# Substitutions in a minibinder against a probable arsenate reductase

A loop cysteine, flanked by two serines and surrounded by charged side chains, marked the site on this target, a probable arsenate reductase from Pseudobdellovibrionaceae. The binder was a 94-residue minibinder. All structures and binding outcomes here were computational estimates, and none was measured.

Target sequence: MTWVLLHNPSCSKSREAIEALRSIEGLEVRKYLEDPLDEAELRSLIQKLGTPVSSLVRTKEALFTEAPFDVNSTEKVIQHLAKKPKLMERPILIGSKAAAIGRPFEKIQELLEKN

Starting binder: GPVQVVRLETDLSDDEKFASAKRIERLIRARLAGRDIDGQLDLLVDKIDDQLFQRGIAVINLDEFDDEFRRALIDVLQENQRRLGLRVSVEVRQ

Modelled complex:
Amino acid sequence: MTWVLLHNPSCSKSREAIEALRSIEGLEVRKYLEDPLDEAELRSLIQKLGTPVSSLVRTKEALFTEAPFDVNSTEKVIQHLAKKPKLMERPILIGSKAAAIGRPFEKIQELLEKN
Amino acid sequence: GPVQVVRLETDLSDDEKFASAKRIERLIRARLAGRDIDGQLDLLVDKIDDQLFQRGIAVINLDEFDDEFRRALIDVLQENQRRLGLRVSVEVRQ
């Protein structure tokens, strides 16, 4: 069973997620700023989240406010996040069937309990 | 009107910066206990993380926070800057 945590080491909530999940066997950590998701991976992630695609976009980030785009457009979100991974919300836990954004962290706990 | 900013500077390690960010969050929660501040705290912590971890300097524009939160943030930072390992200045920009 494989879990992937999309991690930003400079993000306090992402660091809290790693600390909370350290006992999970088979946890893969992906530093998505150094190893960005491509468009196919982003599309898979969006399907697994089951939440509005706008939830993936950090609209308060300076990169967004300087060059906004339609966060309700799946294709626009994929295109922009593939090029500018800093705009992606974090942390995110990805499982085989579903994914969760850890804001609040309890969303990740719920994902683990159901799978 | 004039815009307040808080400038934070530090030489702390990454682990110590993380600890300081968590302490700021706890201190503000204690000062504003019973208030619905989770959204503003999340925004604050993201601003600190985005700037302080990368450069040891954060400039936080306070216009995105309500007056009560701004006051608590400034007070907490000024009262605790040595314990937090931060140099804190409050600036007014126009």

Target residues are always labelled as such, and all others belong to the binder. Two binder helices formed the starting interface. On helix 1, D15 made a salt bridge with target R15, F18 lay against target S12, R15 and E16, and E25 sat near the like charge of target E16.

On helix 2, D42 paired with target K13, D46 with target R90 and R103, and D50 with target R58 and R90. D46 and D50 also had acidic neighbours, target E89 and E61 respectively. L43 rested against target K60 and F53 against target S10, while D49 fitted against target C11 and S12 and hydrogen bonded to that serine.

A script chose each trial's substitutions and applied them to the parent sequence, meaning the best design up to that point.

## Trial 1: I48->Y/Q54->E

Per the model, binding after I48->Y/Q54->E moved upward from the starting design, and this variant became the parent sequence. On helix 2, position 48 had no consistent target contact before or after, and position 54 only grazed target K86. A glutamate may have suited that lysine's charge, and F18 extended its packing to target E19, but neither substitution could be credited alone.

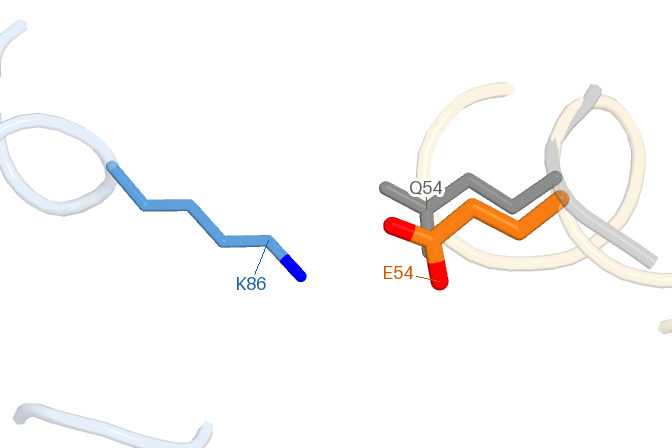
Q54->E beside target K86, with the old side chain gray, the new one orange and the target's residues blue. Throughout, dashed lines are the polar contacts of just the one model drawn; the text follows the consensus of the predictions, so the two can differ.

## Trial 2: D15->N/F53->L/E54->I

D15->N/F53->L/E54->I likely made a much looser binder than the parent sequence. The variant could not be placed reliably, so its contacts were unknown. Asparagine removed the charge that had paired with target R15, leucine replaced the ring then lying against target S10 and R15, and isoleucine removed the acid near target K86. Any of these could have contributed.

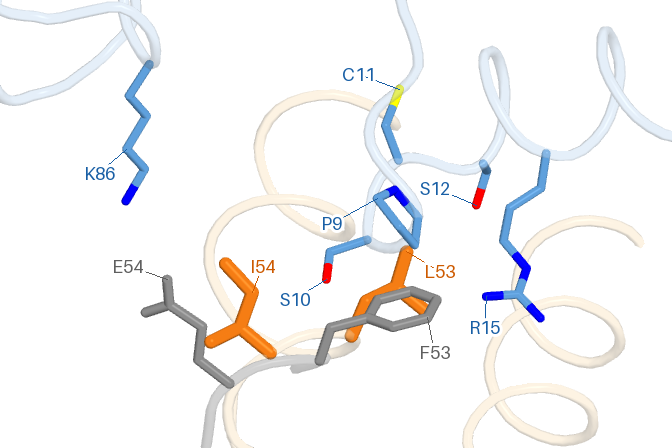
F53->L/E54->I laid onto the parent's pose, near target S10, R15 and K86.

## Trial 3: F18->L/D42->L/F53->Q

F18->L/D42->L/F53->Q seemed to hurt predicted binding badly, and no dependable complex emerged. In the parent, F18 had covered target S12, R15, E16 and E19, F53 had met target S10 and R15, and D42 had paired with target K13. Losing both rings and a charge probably weakened the hold of both helices at once.

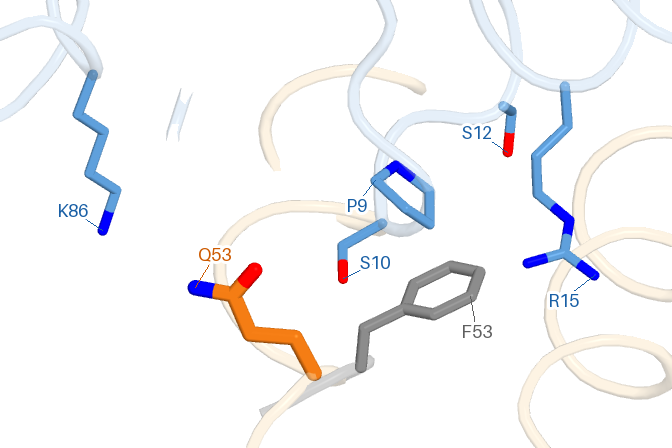
F53->Q laid onto the parent's pose, near target P9, S10 and R15.

## Trial 4: D15->G/F18->V/K22->R

For the D15->G/F18->V/K22->R variant, computed affinity declined steeply. G15 lost the salt bridge to target R15, although neighbouring D14 picked one up. V18 still reached target S12 and R15 but fell short of target E16 and E19. R22 packed and paired with target E16, which K22 had only brushed. The new ion pairs apparently could not offset a smaller side chain at 18 and a glycine that may have loosened helix 1.

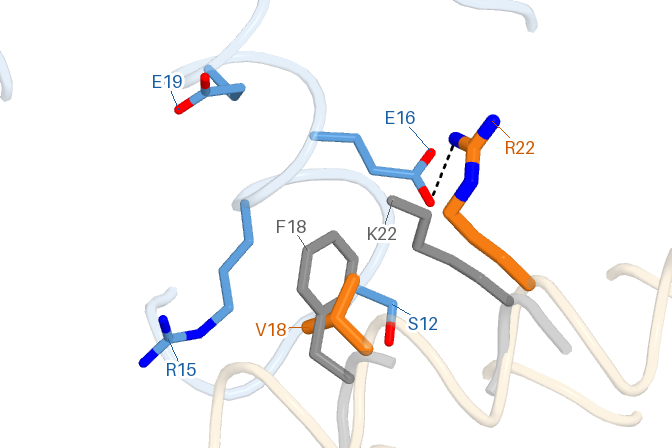
F18->V/K22->R with target S12, R15, E16 and E19.

## Trial 5: D15->A/D49->G/E54->M

Modelled engagement of the target by the D15->A/D49->G/E54->M variant waned sharply, leaving its position uncertain. Glycine deleted the side chain that had fitted against target C11 and S12 and hydrogen bonded to the serine. Alanine could not keep the salt bridge to target R15. Those losses plausibly mattered more than the change at 54, which had scarcely reached target K86.

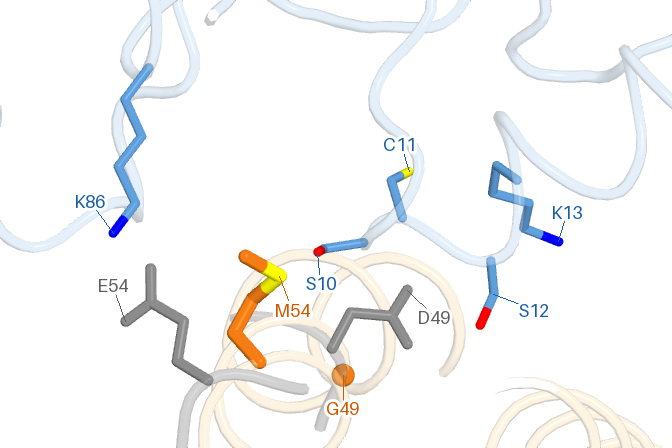
D49->G/E54->M laid onto the parent's pose, near target C11, S12 and K86.

## Trial 6: S20->A/V45->I/R82->D

After S20->A/V45->I/R82->D, the model put binding above that of the parent sequence, and all three were carried forward. Position 20 on helix 1 and position 82 on helix 3 had no lasting target contact in either form, and I45 skimmed target S12 as valine had. The contacts did not explain the gain, though alanine and isoleucine generally suit helices better than the residues they replaced.

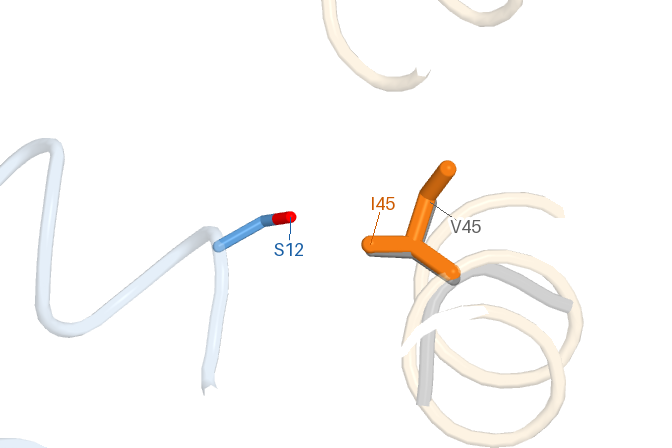
V45->I beside target S12.

## Trial 7: D11->T/R70->K

D11->T/R70->K was predicted to make the binder far looser, with no trustworthy placement on the target. Neither D11, in a loop, nor R70, on helix 3, had held a steady target contact, so the interface offered no explanation. An effect on the binder's own fold was one possibility.

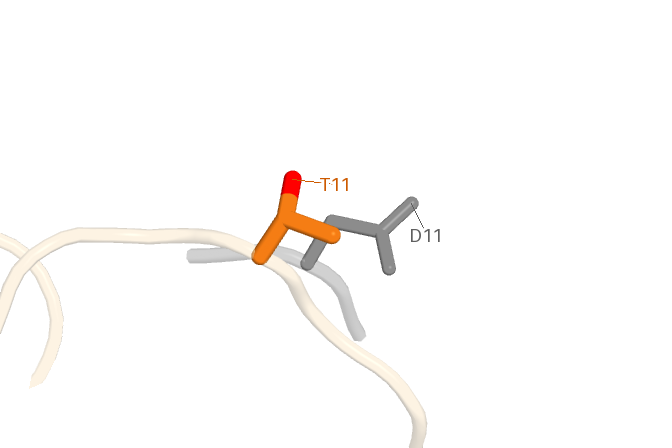
D11->T, with no target residue close enough to be drawn.

## Trial 8: D46->S/F53->P/E54->D

In the model, D46->S/F53->P/E54->D appeared to harm binding severely, and the bound arrangement was unresolved. Serine removed the charge that had bridged target R90 and R103. Proline took away the ring on target S10 and, lacking a backbone NH, may also have distorted helix 2. Shortening the acid near target K86 looked mild by comparison.

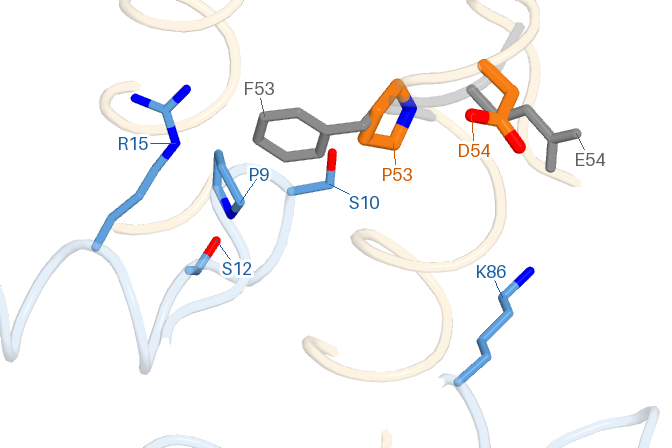
F53->P/E54->D laid onto the parent's pose, near target S10, R15 and K86.

## Trial 9: Q4->E/E25->D/L44->A

For Q4->E/E25->D/L44->A, predicted affinity improved, making this the new parent sequence. By then E25 had a salt bridge with target K13 but still sat close to target E16. The shorter D25 only grazed the lysine and no longer crowded the glutamate, so relief of repulsion may have outweighed the lost pair. Position 4 on strand 1 and position 44 on helix 2 made no regular target contact in either form, but could have contributed indirectly.

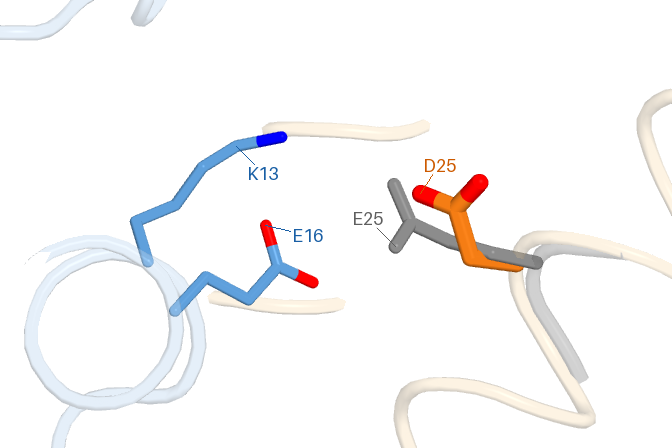
E25->D with target K13 and E16.

## Trial 10: D42->E/I45->Q/D49->F

Computed engagement by the D42->E/I45->Q/D49->F variant fell far below the parent's, and no credible complex was found. Phenylalanine put a bulky ring where aspartate had fitted against target C11 and S12, with no way to keep the side chain's hydrogen bonds. That was a likely cause, although the acid paired with target K13 and the residue skimming target S12 changed too.

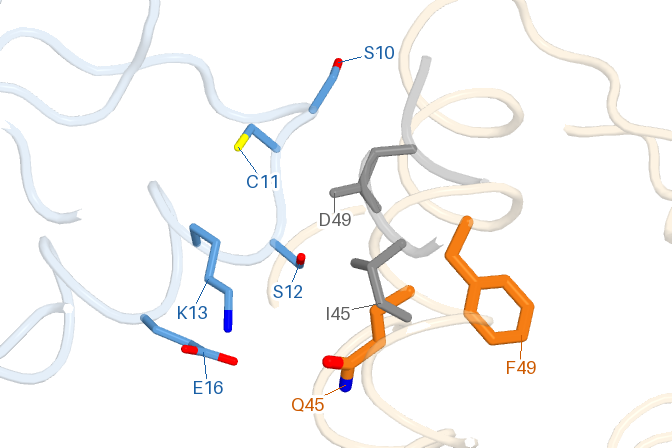
I45->Q/D49->F with target C11, S12 and K13.

## Trial 11: K22->E/D46->V/E64->M

Per the model, binding after K22->E/D46->V/E64->M moved steeply downward, and the new contacts could not be assigned. In this parent, K22 paired with target E19, so reversing its charge probably turned attraction into repulsion. Valine offered target R90 and R103 no countercharge. Loop residue E64 had made only glancing contact with target K60.

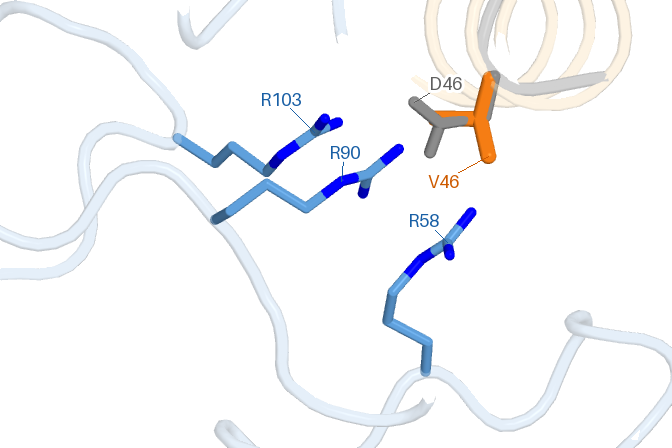
D46->V laid onto the parent's pose, near target R58, R90 and R103.

## Trial 12: D11->G/L43->A/V90->P

D11->G/L43->A/V90->P likely produced a far weaker binder, one the model could not dock with confidence. Of the three original residues, only L43 had consistently touched the target, lying against target K60, and alanine offered much less surface for that. Proline may separately have disrupted backbone hydrogen bonding in strand 3.

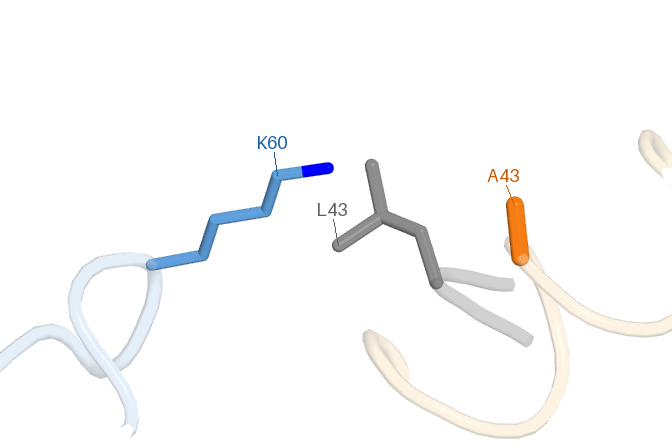
L43->A beside target K60.

## Trial 13: A33->G/Q40->P/L43->V

A33->G/Q40->P/L43->V seemed to hurt predicted binding, though less drastically. V43 still lay against target K60, positions 33 and 40 remained without steady target contact, and R29 no longer sat near the like charge of target K13. These contacts did not account for the decline. Proline and valine in helix 2, or glycine in a loop, may have made the binder less stable.

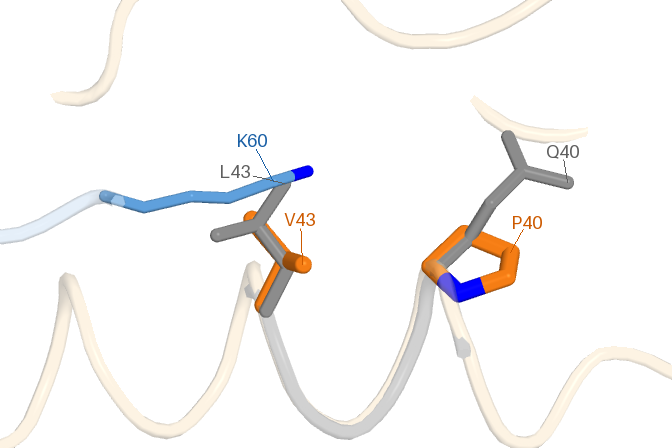
Q40->P/L43->V with target K60.

## Trial 14: D15->Q/F53->D

For the D15->Q/F53->D variant, expected affinity dropped a long way. Q15 made a hydrogen bond to target R15 in place of the salt bridge, while D14 formed an ion pair with that arginine. D53 lost the ring's contact with target S10, and D50 lost its bridge to target R90. Since target R15 kept its partners, the helix 2 losses may have been the greater problem.

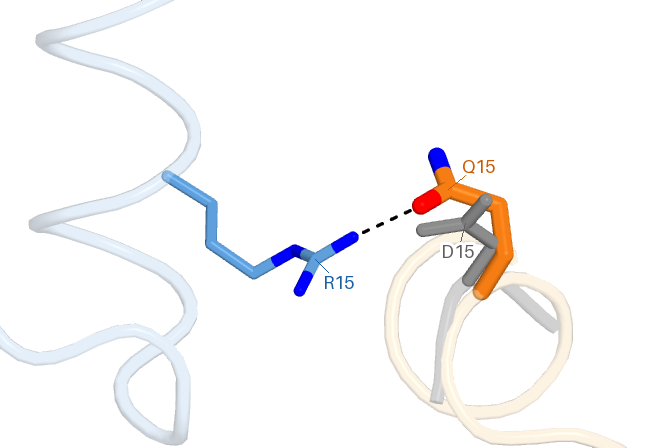
D15->Q beside target R15.

## Trial 15: D42->E/L43->H

Predicted engagement of the target by D42->E/L43->H waned greatly. The longer E42 paired with target R103 instead of target K13, while H43 stayed against target K60. Leaving target K13 without that partner may have been costly, or a polar ring may have suited the lysine's hydrocarbon stem less well than leucine. Keeping the charge at 42 had not preserved the interaction.

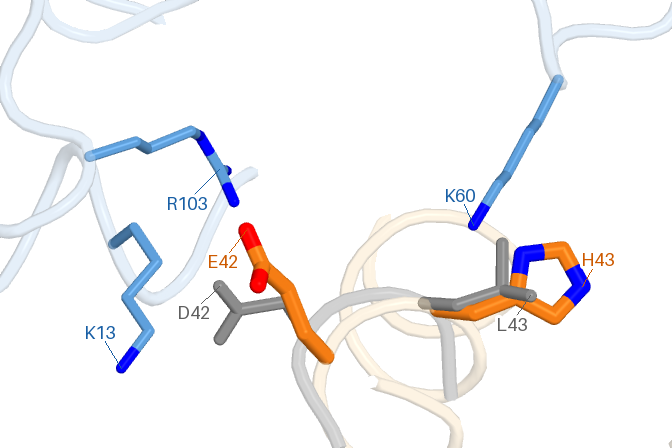
D42->E/L43->H with target K13, K60 and R103.

## Trial 16: F18->Y/D49->N/E54->S

After F18->Y/D49->N/E54->S, modelled binding moved far downward, with no reliable bound structure. Tyrosine added a hydroxyl to a ring already fitted against target S12, R15, E16 and E19. Asparagine kept roughly the shape of D49 but, being neutral, probably accepted hydrogen bonds from target S12 less strongly. Serine also removed the acid near target K86.

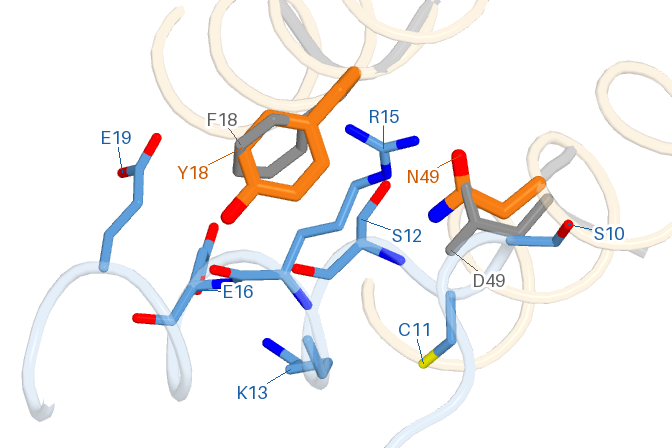
F18->Y/D49->N laid onto the parent's pose, near target C11, S12, R15 and E16.

## Trial 17: F18->N/D46->R/D49->H

F18->N/D46->R/D49->H was expected to give a much looser binder, and its placement was uncertain. Arginine put a positive charge where D46 had paired with target R90 and R103, presumably repelling them. Asparagine gave up the broad packing face of F18, and histidine replaced the compact acid at target C11 and S12.

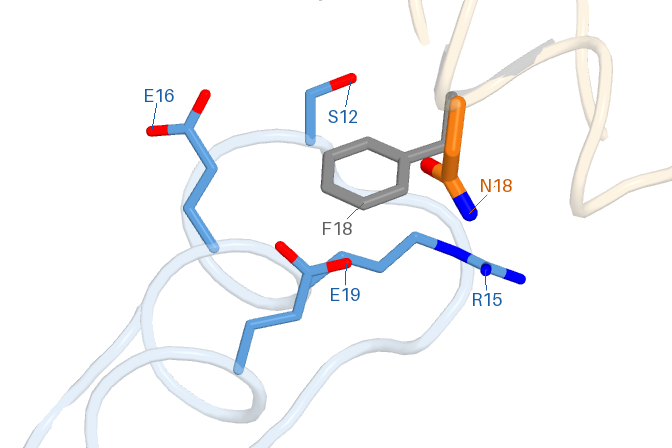
F18->N laid onto the parent's pose, near target S12, R15, E16 and E19.

## Trial 18: A21->V/D25->L/D46->N

A21->V/D25->L/D46->N looked very damaging to computed binding and yielded no convincing complex. A21 and D25 had only brushed target S12 and K13 respectively, whereas D46 had bridged target R90 and R103. Neutralising that aspartate was the simplest explanation, although added bulk on helix 1 could also have interfered.

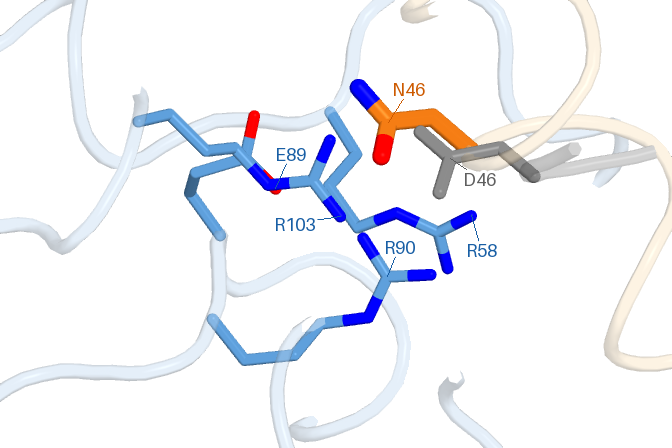
D46->N laid onto the parent's pose, near target R58, E89, R90 and R103.

## Trial 19: K22->R/I45->R/Y48->L

For K22->R/I45->R/Y48->L, predicted affinity declined heavily. R22 kept the bridge to target E19 and added packing and pairing with target E16. Where I45 had just skimmed target S12, R45 hydrogen bonded to it and paired with target E16, but also pressed against positively charged target K13. Position 48 still had no steady contact, and D50 lost its bridge to target R90. The repulsion and that lost bridge may have outweighed the added contacts.

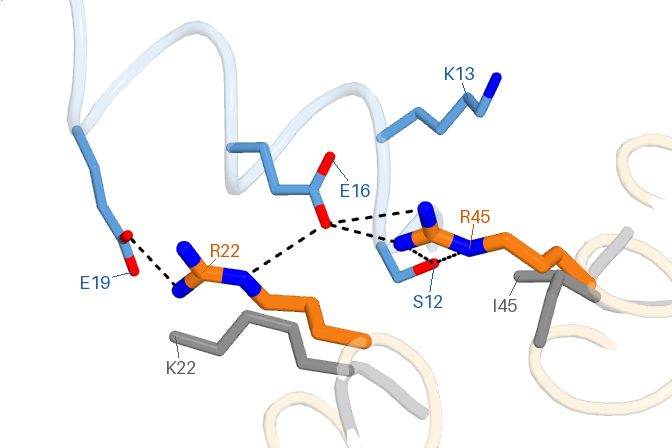
K22->R/I45->R with target S12, K13, E16 and E19.

## The resulting design

The best design came from trial 9 and was predicted to bind far better than the start. It carried Q4->E/S20->A/E25->D/L44->A/V45->I/I48->Y/Q54->E/R82->D, accumulated in trials 1, 6 and 9.

Final binder: GPVEVVRLETDLSDDEKFAAAKRIDRLIRARLAGRDIDGQLDLAIDKYDDQLFERGIAVINLDEFDDEFRRALIDVLQENQDRLGLRVSVEVRQ

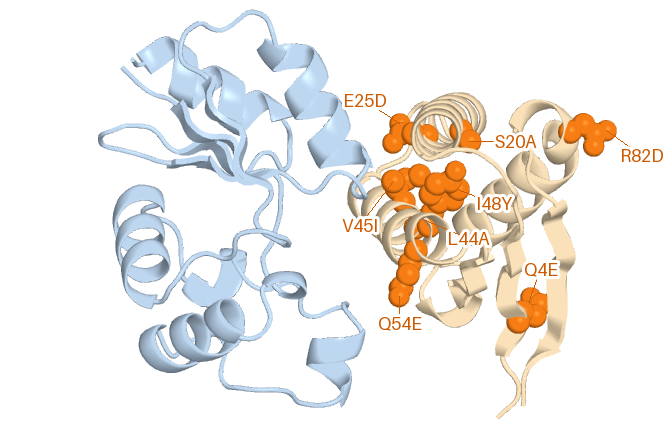
The whole final complex, with the target pale blue, the binder pale orange and side chains that differ from the start as orange spheres.

## What the predictions favored

The predictions favored an acidic face on helix 2: D42 for target K13, D46 for target R90 and R103, and D50 for target R58 and R90. D50 was never substituted, but both variants seen to lose its bridge to target R90 fared much worse. Beside the cysteine, they favored a small, charged hydrogen bond acceptor, D49, meeting target S12 and its backbone. On helix 1, D15 and K22 supplied countercharges for target R15 and E19.

For packing, they favored phenylalanine at 18 against the target's helix, phenylalanine at 53 against target S10, and leucine at 43 against target K60. Because substitutions always came in groups, each of these preferences remained an inference.

The changes to avoid were neutralising or lengthening the central aspartates, replacing either ring, adding positive charge beside target K13, and putting proline into helices or strands. Extra salt bridges did not guarantee improvement. The predicted gains all came from variants that kept the central contacts and changed residues at the rim of the interface or away from it.